# Designing a minibinder against a glutathione S-transferase

An arginine on a helix near the C terminus of the target, a glutathione S-transferase from Burkholderiales, lay against three aromatic rings of the starting 80-residue minibinder. Every structure and outcome here was computed, and no affinity was measured.

Target: MLTFYTANTPNGHKIAIALQELELPHETRRVDLNAGEQHRAPFSEMSPNHKIPLLVDGGQAIFESGAILIHLADKVGRLLPAQGEERSRVLQWLFLQVAHIGPMLGQLWYFRHGTQEHNAQALERYEREVCRLYGVMEAQLQRSEWLADAQYSIADVATFPWLRSYHELGLDIAAWPAVQAWLARIEQRPAVLRALAAQQGA

Starting binder: SERLRRRALRFVDDFARENDLRIDRVFEDASGNIWAFFSSPDGETHVFIFLSANEDDDSLSVYIFERKDGITRYYILYLR

In silico complex, binder last:
Amino acid sequence: MLTFYTANTPNGHKIAIALQELELPHETRRVDLNAGEQHRAPFSEMSPNHKIPLLVDGGQAIFESGAILIHLADKVGRLLPAQGEERSRVLQWLFLQVAHIGPMLGQLWYFRHGTQEHNAQALERYEREVCRLYGVMEAQLQRSEWLADAQYSIADVATFPWLRSYHELGLDIAAWPAVQAWLARIEQRPAVLRALAAQQGA
Amino acid sequence: SERLRRRALRFVDDFARENDLRIDRVFEDASGNIWAFFSSPDGETHVFIFLSANEDDDSLSVYIFERKDGITRYYILYLR
Repeated sequence: MLTFYTANTPNGHKIAIALQELELPHETRRVDLNAGEQHRAPFSEMSPNHKIPLLVDGGQAIFESGAILIHLADKVGRLLPAQGEERSRVLQWLFLQVAHIGPMLGQLWYFRHGTQEHNAQALERYEREVCRLYGVMEAQLQRSEWLADAQYSIADVATFPWLRSYHELGLDIAAWPAVQAWLARIEQRPAVLRALAAQQGA
Repeated sequence: SERLRRRALRFVDDFARENDLRIDRVFEDASGNIWAFFSSPDGETHVFIFLSANEDDDSLSVYIFERKDGITRYYILYLR
């Protein structure tokens, strides 16, 4: 039995998409971040960092979206190679997402929309790094259909919800046409359509 | 196929009737998937159904999301 704790954020969308791609029956429970539910027991005891997403699988609580993606992909045997160089290639792009893309795009979003004060220095710093990261993705996607080469994987699933937020970040996606094409390919996937619709139709 | 499309629409009508639900919206997307949205008469239950045709084996994949009291249950049916 799978229970998925989430909110309508890019990190929640990663797992919602993975559950649809892997066709895994589950329950989804919303965590009201505005009400601070992430800081209260029992959620806070299962997620020491007090953040969504959280997955409970047969009584095992797993926090961190990257760990959840690996767990789900390994459980089903899809979207992540079981071993070897192909697995390492997926993991390197997955960790780029969780350690760099998510945090840096999140900081840019915060300084554009999450604070009452305009901070030109922070905006310039984070916009520069975010554009650099889009450029890293652009270079890879100019020579590969998917991030980890030939196959759609949890690296694509993890990165897609973050890079699709370019409008909110004040960025013009036309600067990165391979990223734009990659976003369009993923948006058209039936599993992605279902996952995003389920998040909004609540 | 038009045959599978009609089966999908019939499923939507039957599902609404069998579960005492109102059909709020039904449409077909550019790829031919059928989207259906339902609500219970008391407004407490909402259902989203996504139906995809499997032309190779003449079947339907039916993806069901039932939301009540802040919990969404997801399950799949395969109709031959």

That arginine was R194, and the rings were the binder's F50, Y63 and F65. Binder strands 2 to 4 covered the target's helical surface from P190 to A198. Strand 5 paired with the target strand carrying H26 and T28, and reached the loop at target E23.

In each trial, a script made mutations in the template, meaning the best design so far, and the variant was compared with it. All mutated residues belonged to the binder.

## Trial 1: F48->L and F50->I

F48 rested on target A197, and F50 on target P190 and R194. The predictions flagged this pair for an affinity loss. L48 only grazed A197, and I50 kept R194 but lost P190, so the smaller side chains probably covered the helix less well.

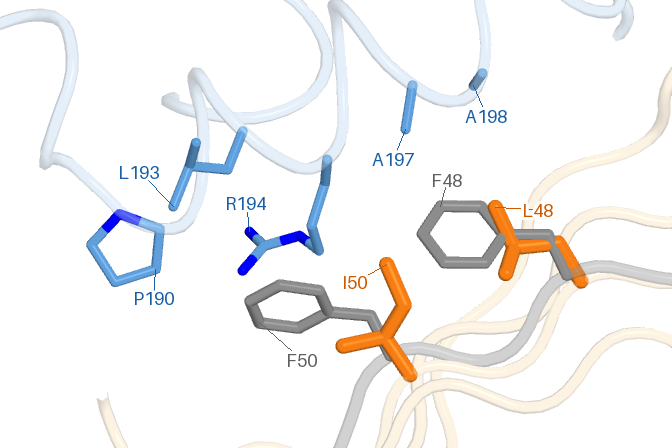
F48->L and F50->I near target P190, R194 and A197, with old side chains gray, new ones orange and target residues blue. Only one of the repeated predictions is pictured each time, with dashes for its possible hydrogen bonds; the text goes by what most predictions agree on, which may be fewer bonds.

## Trial 2: D29->S and F65->L

D29 brushed target L193, while F65 lay against target Q20, R194 and A198. The variant was predicted to lose much of its affinity and could not be placed reliably. Losing a ring that bridged two target helices was a plausible cause, though D29->S may have contributed.

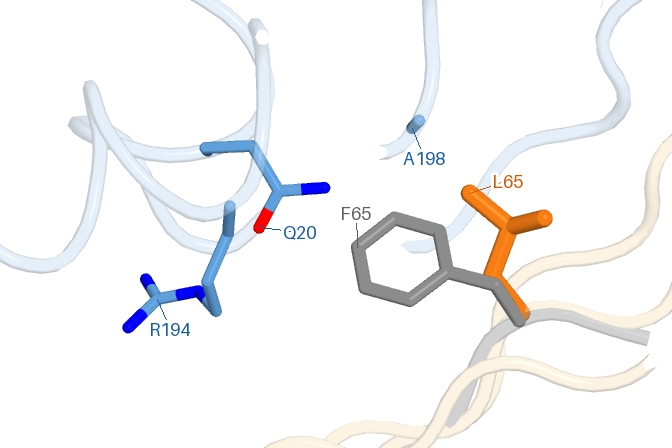
F65->L beside target Q20, R194 and A198.

## Trial 3: F48->N and Y74->F

F48 covered target A197. Y74 touched target Q20, L24, P25 and H26, hydrogen-bonding to Q20 and, through its backbone, to H26. With these mutations, the binder gripped better in the model, and it became the template.

N48 made no lasting contact, while F74 lost P25 and the Q20 hydrogen bond but kept the rest. Lost contacts did not explain a gain, though phenylalanine may have spared the cost of burying a hydroxyl.

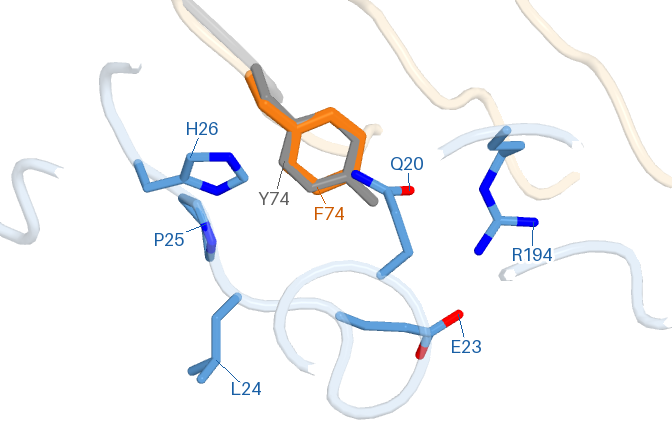
Y74->F among target Q20, L24, P25 and H26.

## Trial 4: F50->N and F65->L

F50 and F65 both met target R194, with F50 also reaching P190 and F65 reaching Q20 and A198. The variant was dropped for weaker predicted binding. N50 retained only R194, and L65 only A198. Binder W35 picked up R194, apparently too little to replace two rings.

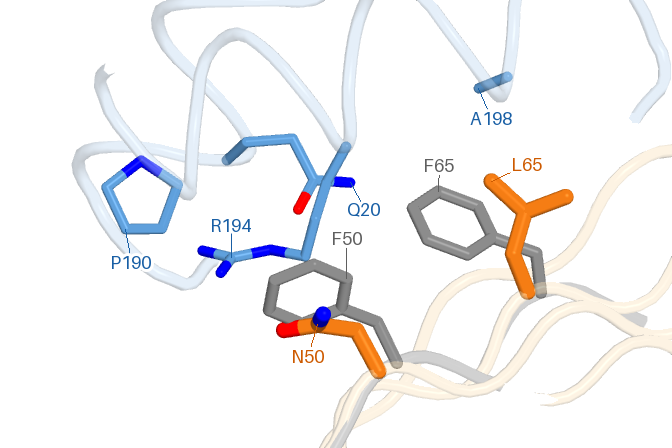
F50->N and F65->L around target Q20, P190, R194 and A198.

## Trial 5: R73->K and F74->Y

R73 formed a salt bridge with target E27, and F74 sat against target Q20, L24 and H26. The flag here was a large predicted affinity loss. K73 touched E27 without the salt bridge, while Y74 regained P25 and the Q20 hydrogen bond. The shorter lysine, the restored hydroxyl or both could have been responsible.

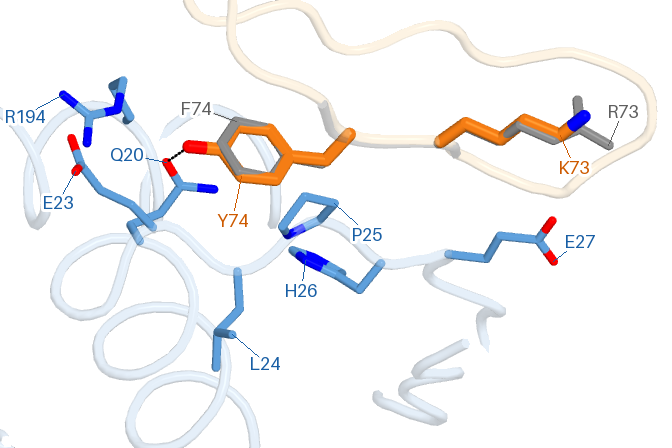
R73->K and F74->Y near target Q20, H26 and E27.

## Trial 6: S52->Q and T72->I

S52 had no persistent target contact, and T72 made a backbone hydrogen bond with target T28. The variant was expected to keep about the template's affinity and was not carried forward. Q52 skimmed target P190 and R194. I72 preserved the bond to T28, as main-chain pairing often survives a change of side chain.

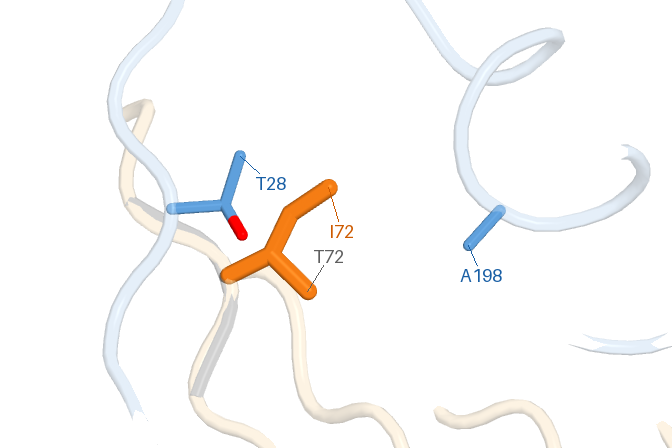
T72->I near target T28 and A198.

## Trial 7: F50->Y and R67->M

F50 lay on target P190 and R194, whereas R67 made no regular contact. With both changed, the modelled grip was about the same, and the template stayed. Y50 kept R194 but not P190, and M67 grazed target A202. Retaining a ring at position 50 may have been enough.

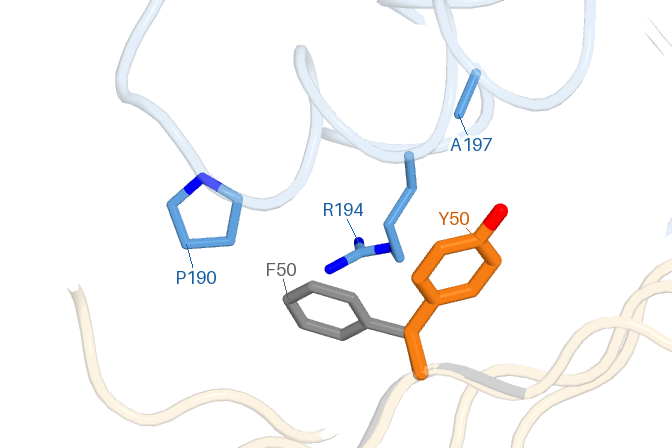
F50->Y beside target P190, R194 and A197.

## Trial 8: R73->G and Y78->R

R73 paired with the charge of target E27, and Y78 hydrogen-bonded to target E23. This variant was dropped, with far weaker predicted binding. Neither new residue held a contact, and the binder shifted on the target. Strand 5 had probably lost two anchors, and glycine may also have loosened it.

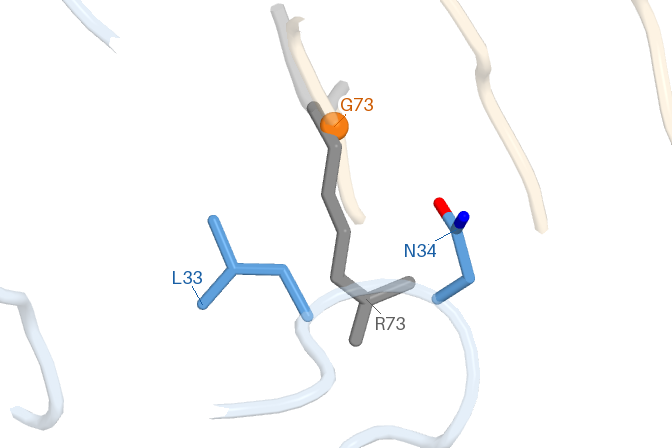
R73->G near target L33 and N34, with the old binder laid onto the new pose.

## Trial 9: I71->E and I76->H

I71 leaned on target E27 and R29, and I76 on target E23. The pair was flagged for a severe loss of predicted affinity, and no dependable placement emerged. The isoleucines had probably covered the nonpolar stems of those charged side chains, and E71 may also have repelled E27.

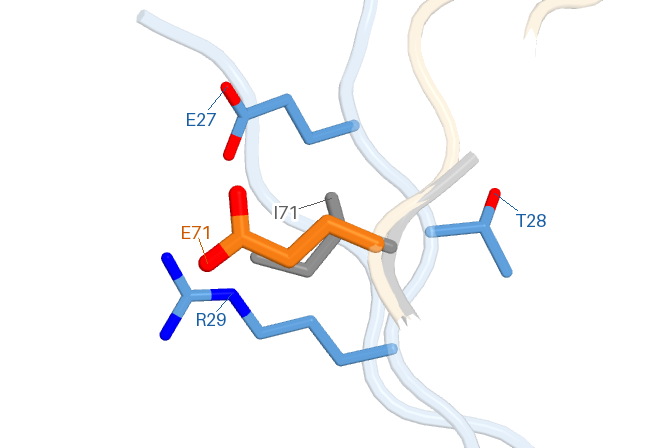
I71->E near target E27, T28 and R29, with the variant laid onto the template's pose.

## Trial 10: F74->I and Y75->F

F74 nestled against target Q20, L24 and H26, while Y75 had no stable contact. The variant was predicted to lose affinity heavily, and its position was uncertain. A branched isoleucine probably could not fill the space of the flat ring, though an effect of F75 was not excluded.

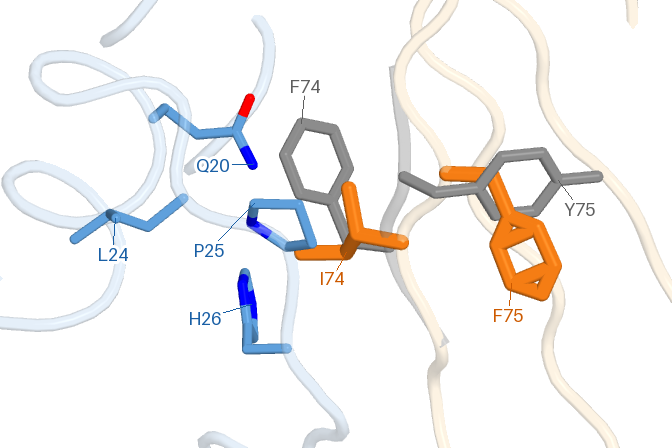
F74->I and Y75->F near target Q20, L24 and H26, with the variant laid onto the template's pose.

## Trial 11: F65->Y and Y78->F

F65 touched target Q20, R194 and A198, and Y78 hydrogen-bonded to target E23. With these mutations, the computed grip was far worse. Y65 kept its neighbors and added a hydrogen bond to Q20, while F78 lost E23. The missing hydroxyl at 78 was a likely cost, although the added one at 65 might also have hurt.

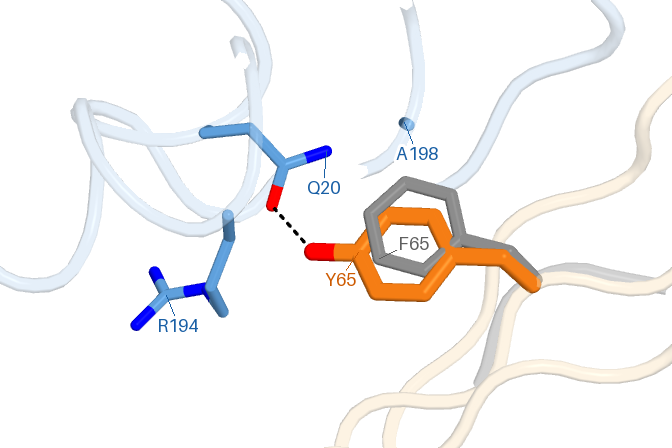
F65->Y among target Q20, R194 and A198.

## Trial 12: F65->W and I71->D

F65 bridged the target helices bearing Q20 and R194, and I71 covered target E27 and R29. The variant was dropped: predicted binding was far weaker, with no trustworthy arrangement of the complex. Tryptophan may have been too bulky, and D71, like E71 earlier, would have put an acid beside E27.

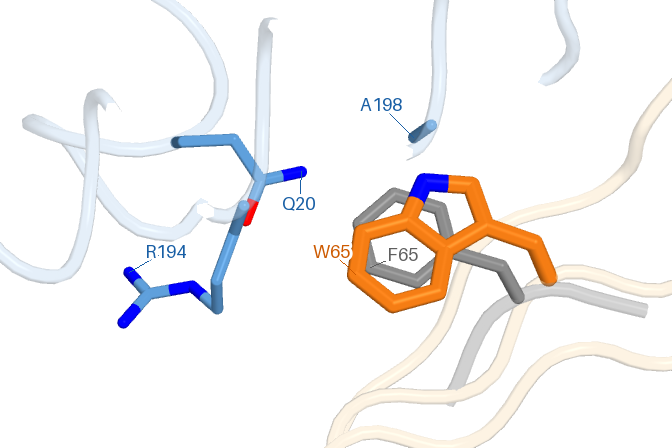
F65->W beside target Q20, R194 and A198.

## Trial 13: F50->K and Y75->M

F50 rested on target P190 and R194, and Y75 did not engage the target. The predictions flagged a large affinity loss and gave no reliable docking. Lysine would have replaced a ring with a positive charge next to R194, a plausible clash, though M75 was not tested alone.

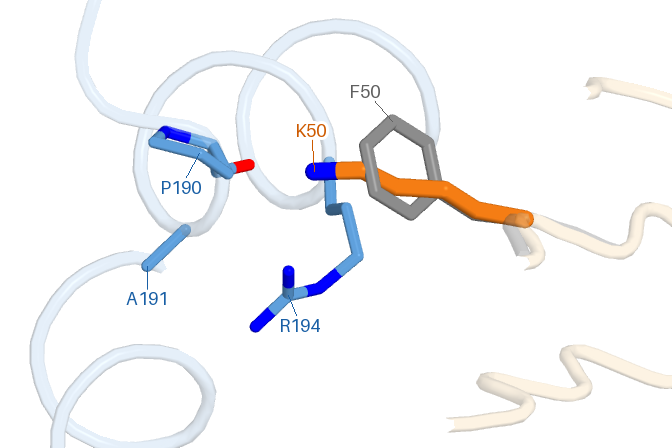
F50->K near target P190, A191 and R194, with the variant laid onto the template's pose.

## Trial 14: R67->E and Y75->H

Neither R67 nor Y75 held on to the target. The variant was predicted to roughly match the template, which was retained. E67 and H75 also made no lasting contacts, which probably explained why even a charge reversal was tolerated.

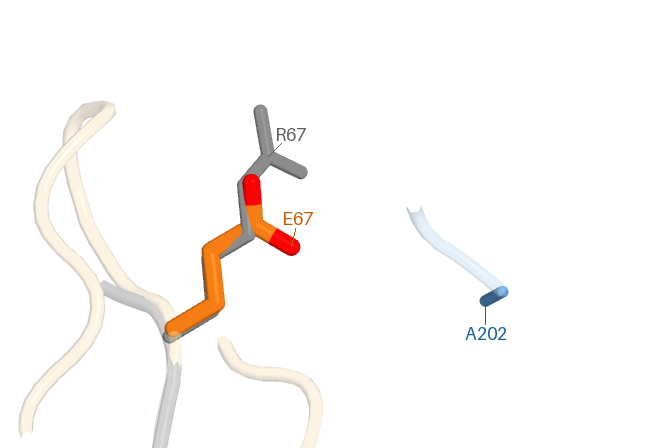
R67->E near target A202.

## Trial 15: F74->Y and I76->P

F74 met target Q20, L24 and H26, and I76 lay against target E23. With this pair, the binder gripped far worse in the model. Y74 again hydrogen-bonded to Q20, and P76 touched target P25 instead of E23. Proline lacks a backbone NH and may have distorted the strand, but this was also another loss accompanying the restored hydroxyl.

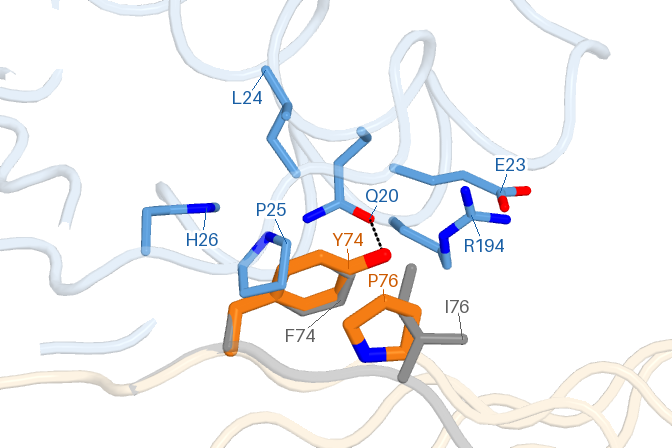
F74->Y and I76->P near target Q20, E23, P25 and H26.

## Trial 16: N48->F and S52->Q

Neither N48 nor S52 made consistent contact with the target. The variant was a keeper, predicted to bind better, and became the template. F48 returned to target A197, and Q52 settled against target P190, probably improving coverage of the helix. Q52 had brought no gain alongside I72, which pointed toward the ring without isolating it.

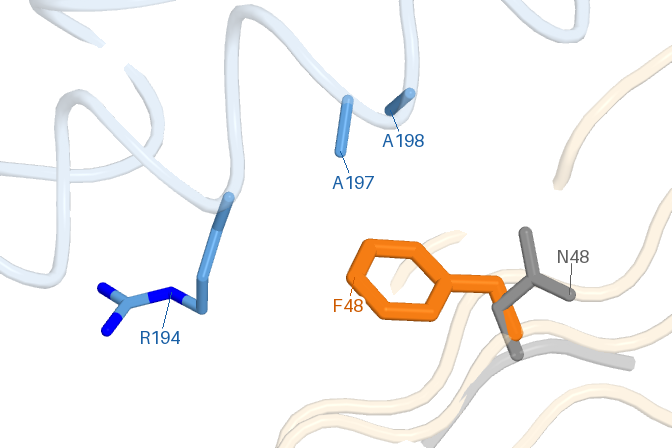
N48->F beside target R194, A197 and A198.

## Trial 17: F50->L and F74->D

F50 covered target P190 and R194, and F74 covered target Q20, L24 and H26. The pair drew a flag for a steep drop in predicted affinity, and the model found no convincing placement. Both rings were gone, and burying an aspartate against L24 would probably have been especially costly.

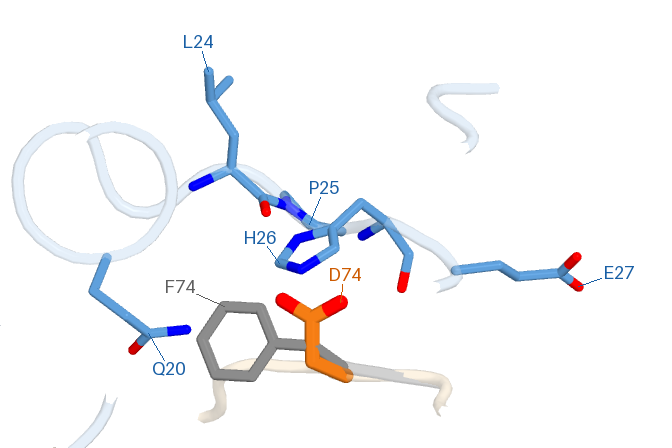
F74->D near target Q20, L24 and H26, with the variant laid onto the template's pose.

## Trial 18: D29->E and T72->I

D29 lightly touched target L193, and the backbone of T72 bonded to target T28. The variant was expected to lose affinity and was set aside. E29 still grazed L193, I72 kept its bond and reached target A202, and binder F48 gained target A198. These contacts did not explain the loss.

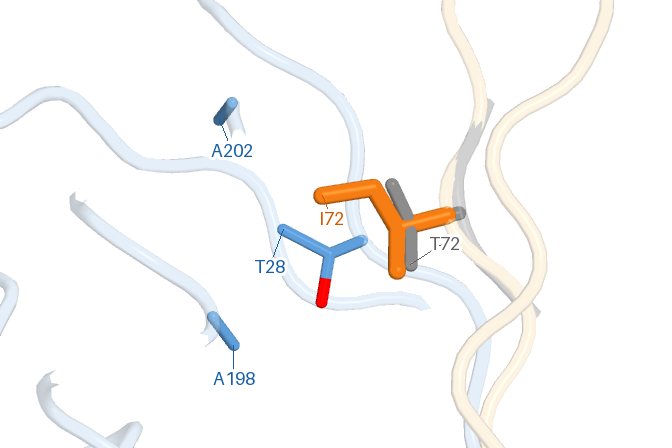
T72->I near target T28, A198 and A202.

## The best design

The variant from trial 16 was best overall, with a confidently modelled interface and far better predicted binding than the start. Because F48 had been restored, it differed from the start only by S52->Q and Y74->F.

Final binder: SERLRRRALRFVDDFARENDLRIDRVFEDASGNIWAFFSSPDGETHVFIFLQANEDDDSLSVYIFERKDGITRFYILYLR

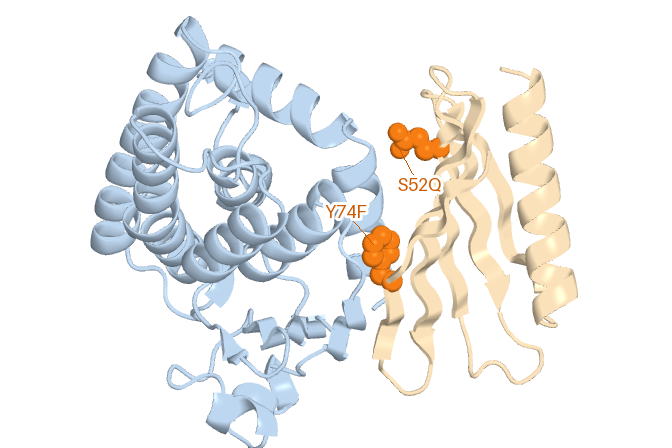
The final complex, with the target pale blue, the binder pale orange and side chains differing from the start as orange spheres.

## What this target wants

The predictions favored an aromatic face over the target's P190 to A198 helix: binder W35 on L193 and A197, F48 on A197, and F50, Y63 and F65 around R194, with Q52 reaching P190. Tyrosine was tolerated at 50, while every variant replacing F65 fared worse.

Along strand 5, they favored backbone bonds from binder positions 72 and 74 to target T28 and H26, with phenylalanine at 74. They also favored isoleucines at 71 and 76, arginine at 73 against target E27 (though the final model showed no salt bridge), and tyrosines at 63 and 78 hydrogen-bonding to target E23.

Since mutations came in pairs, individual blame remained an inference. Still, the predictions argued against nonaromatic residues at binder positions 50 and 74, acids at 71, proline at 76, and adding a hydroxyl at 65 or 74 merely to bond with target Q20.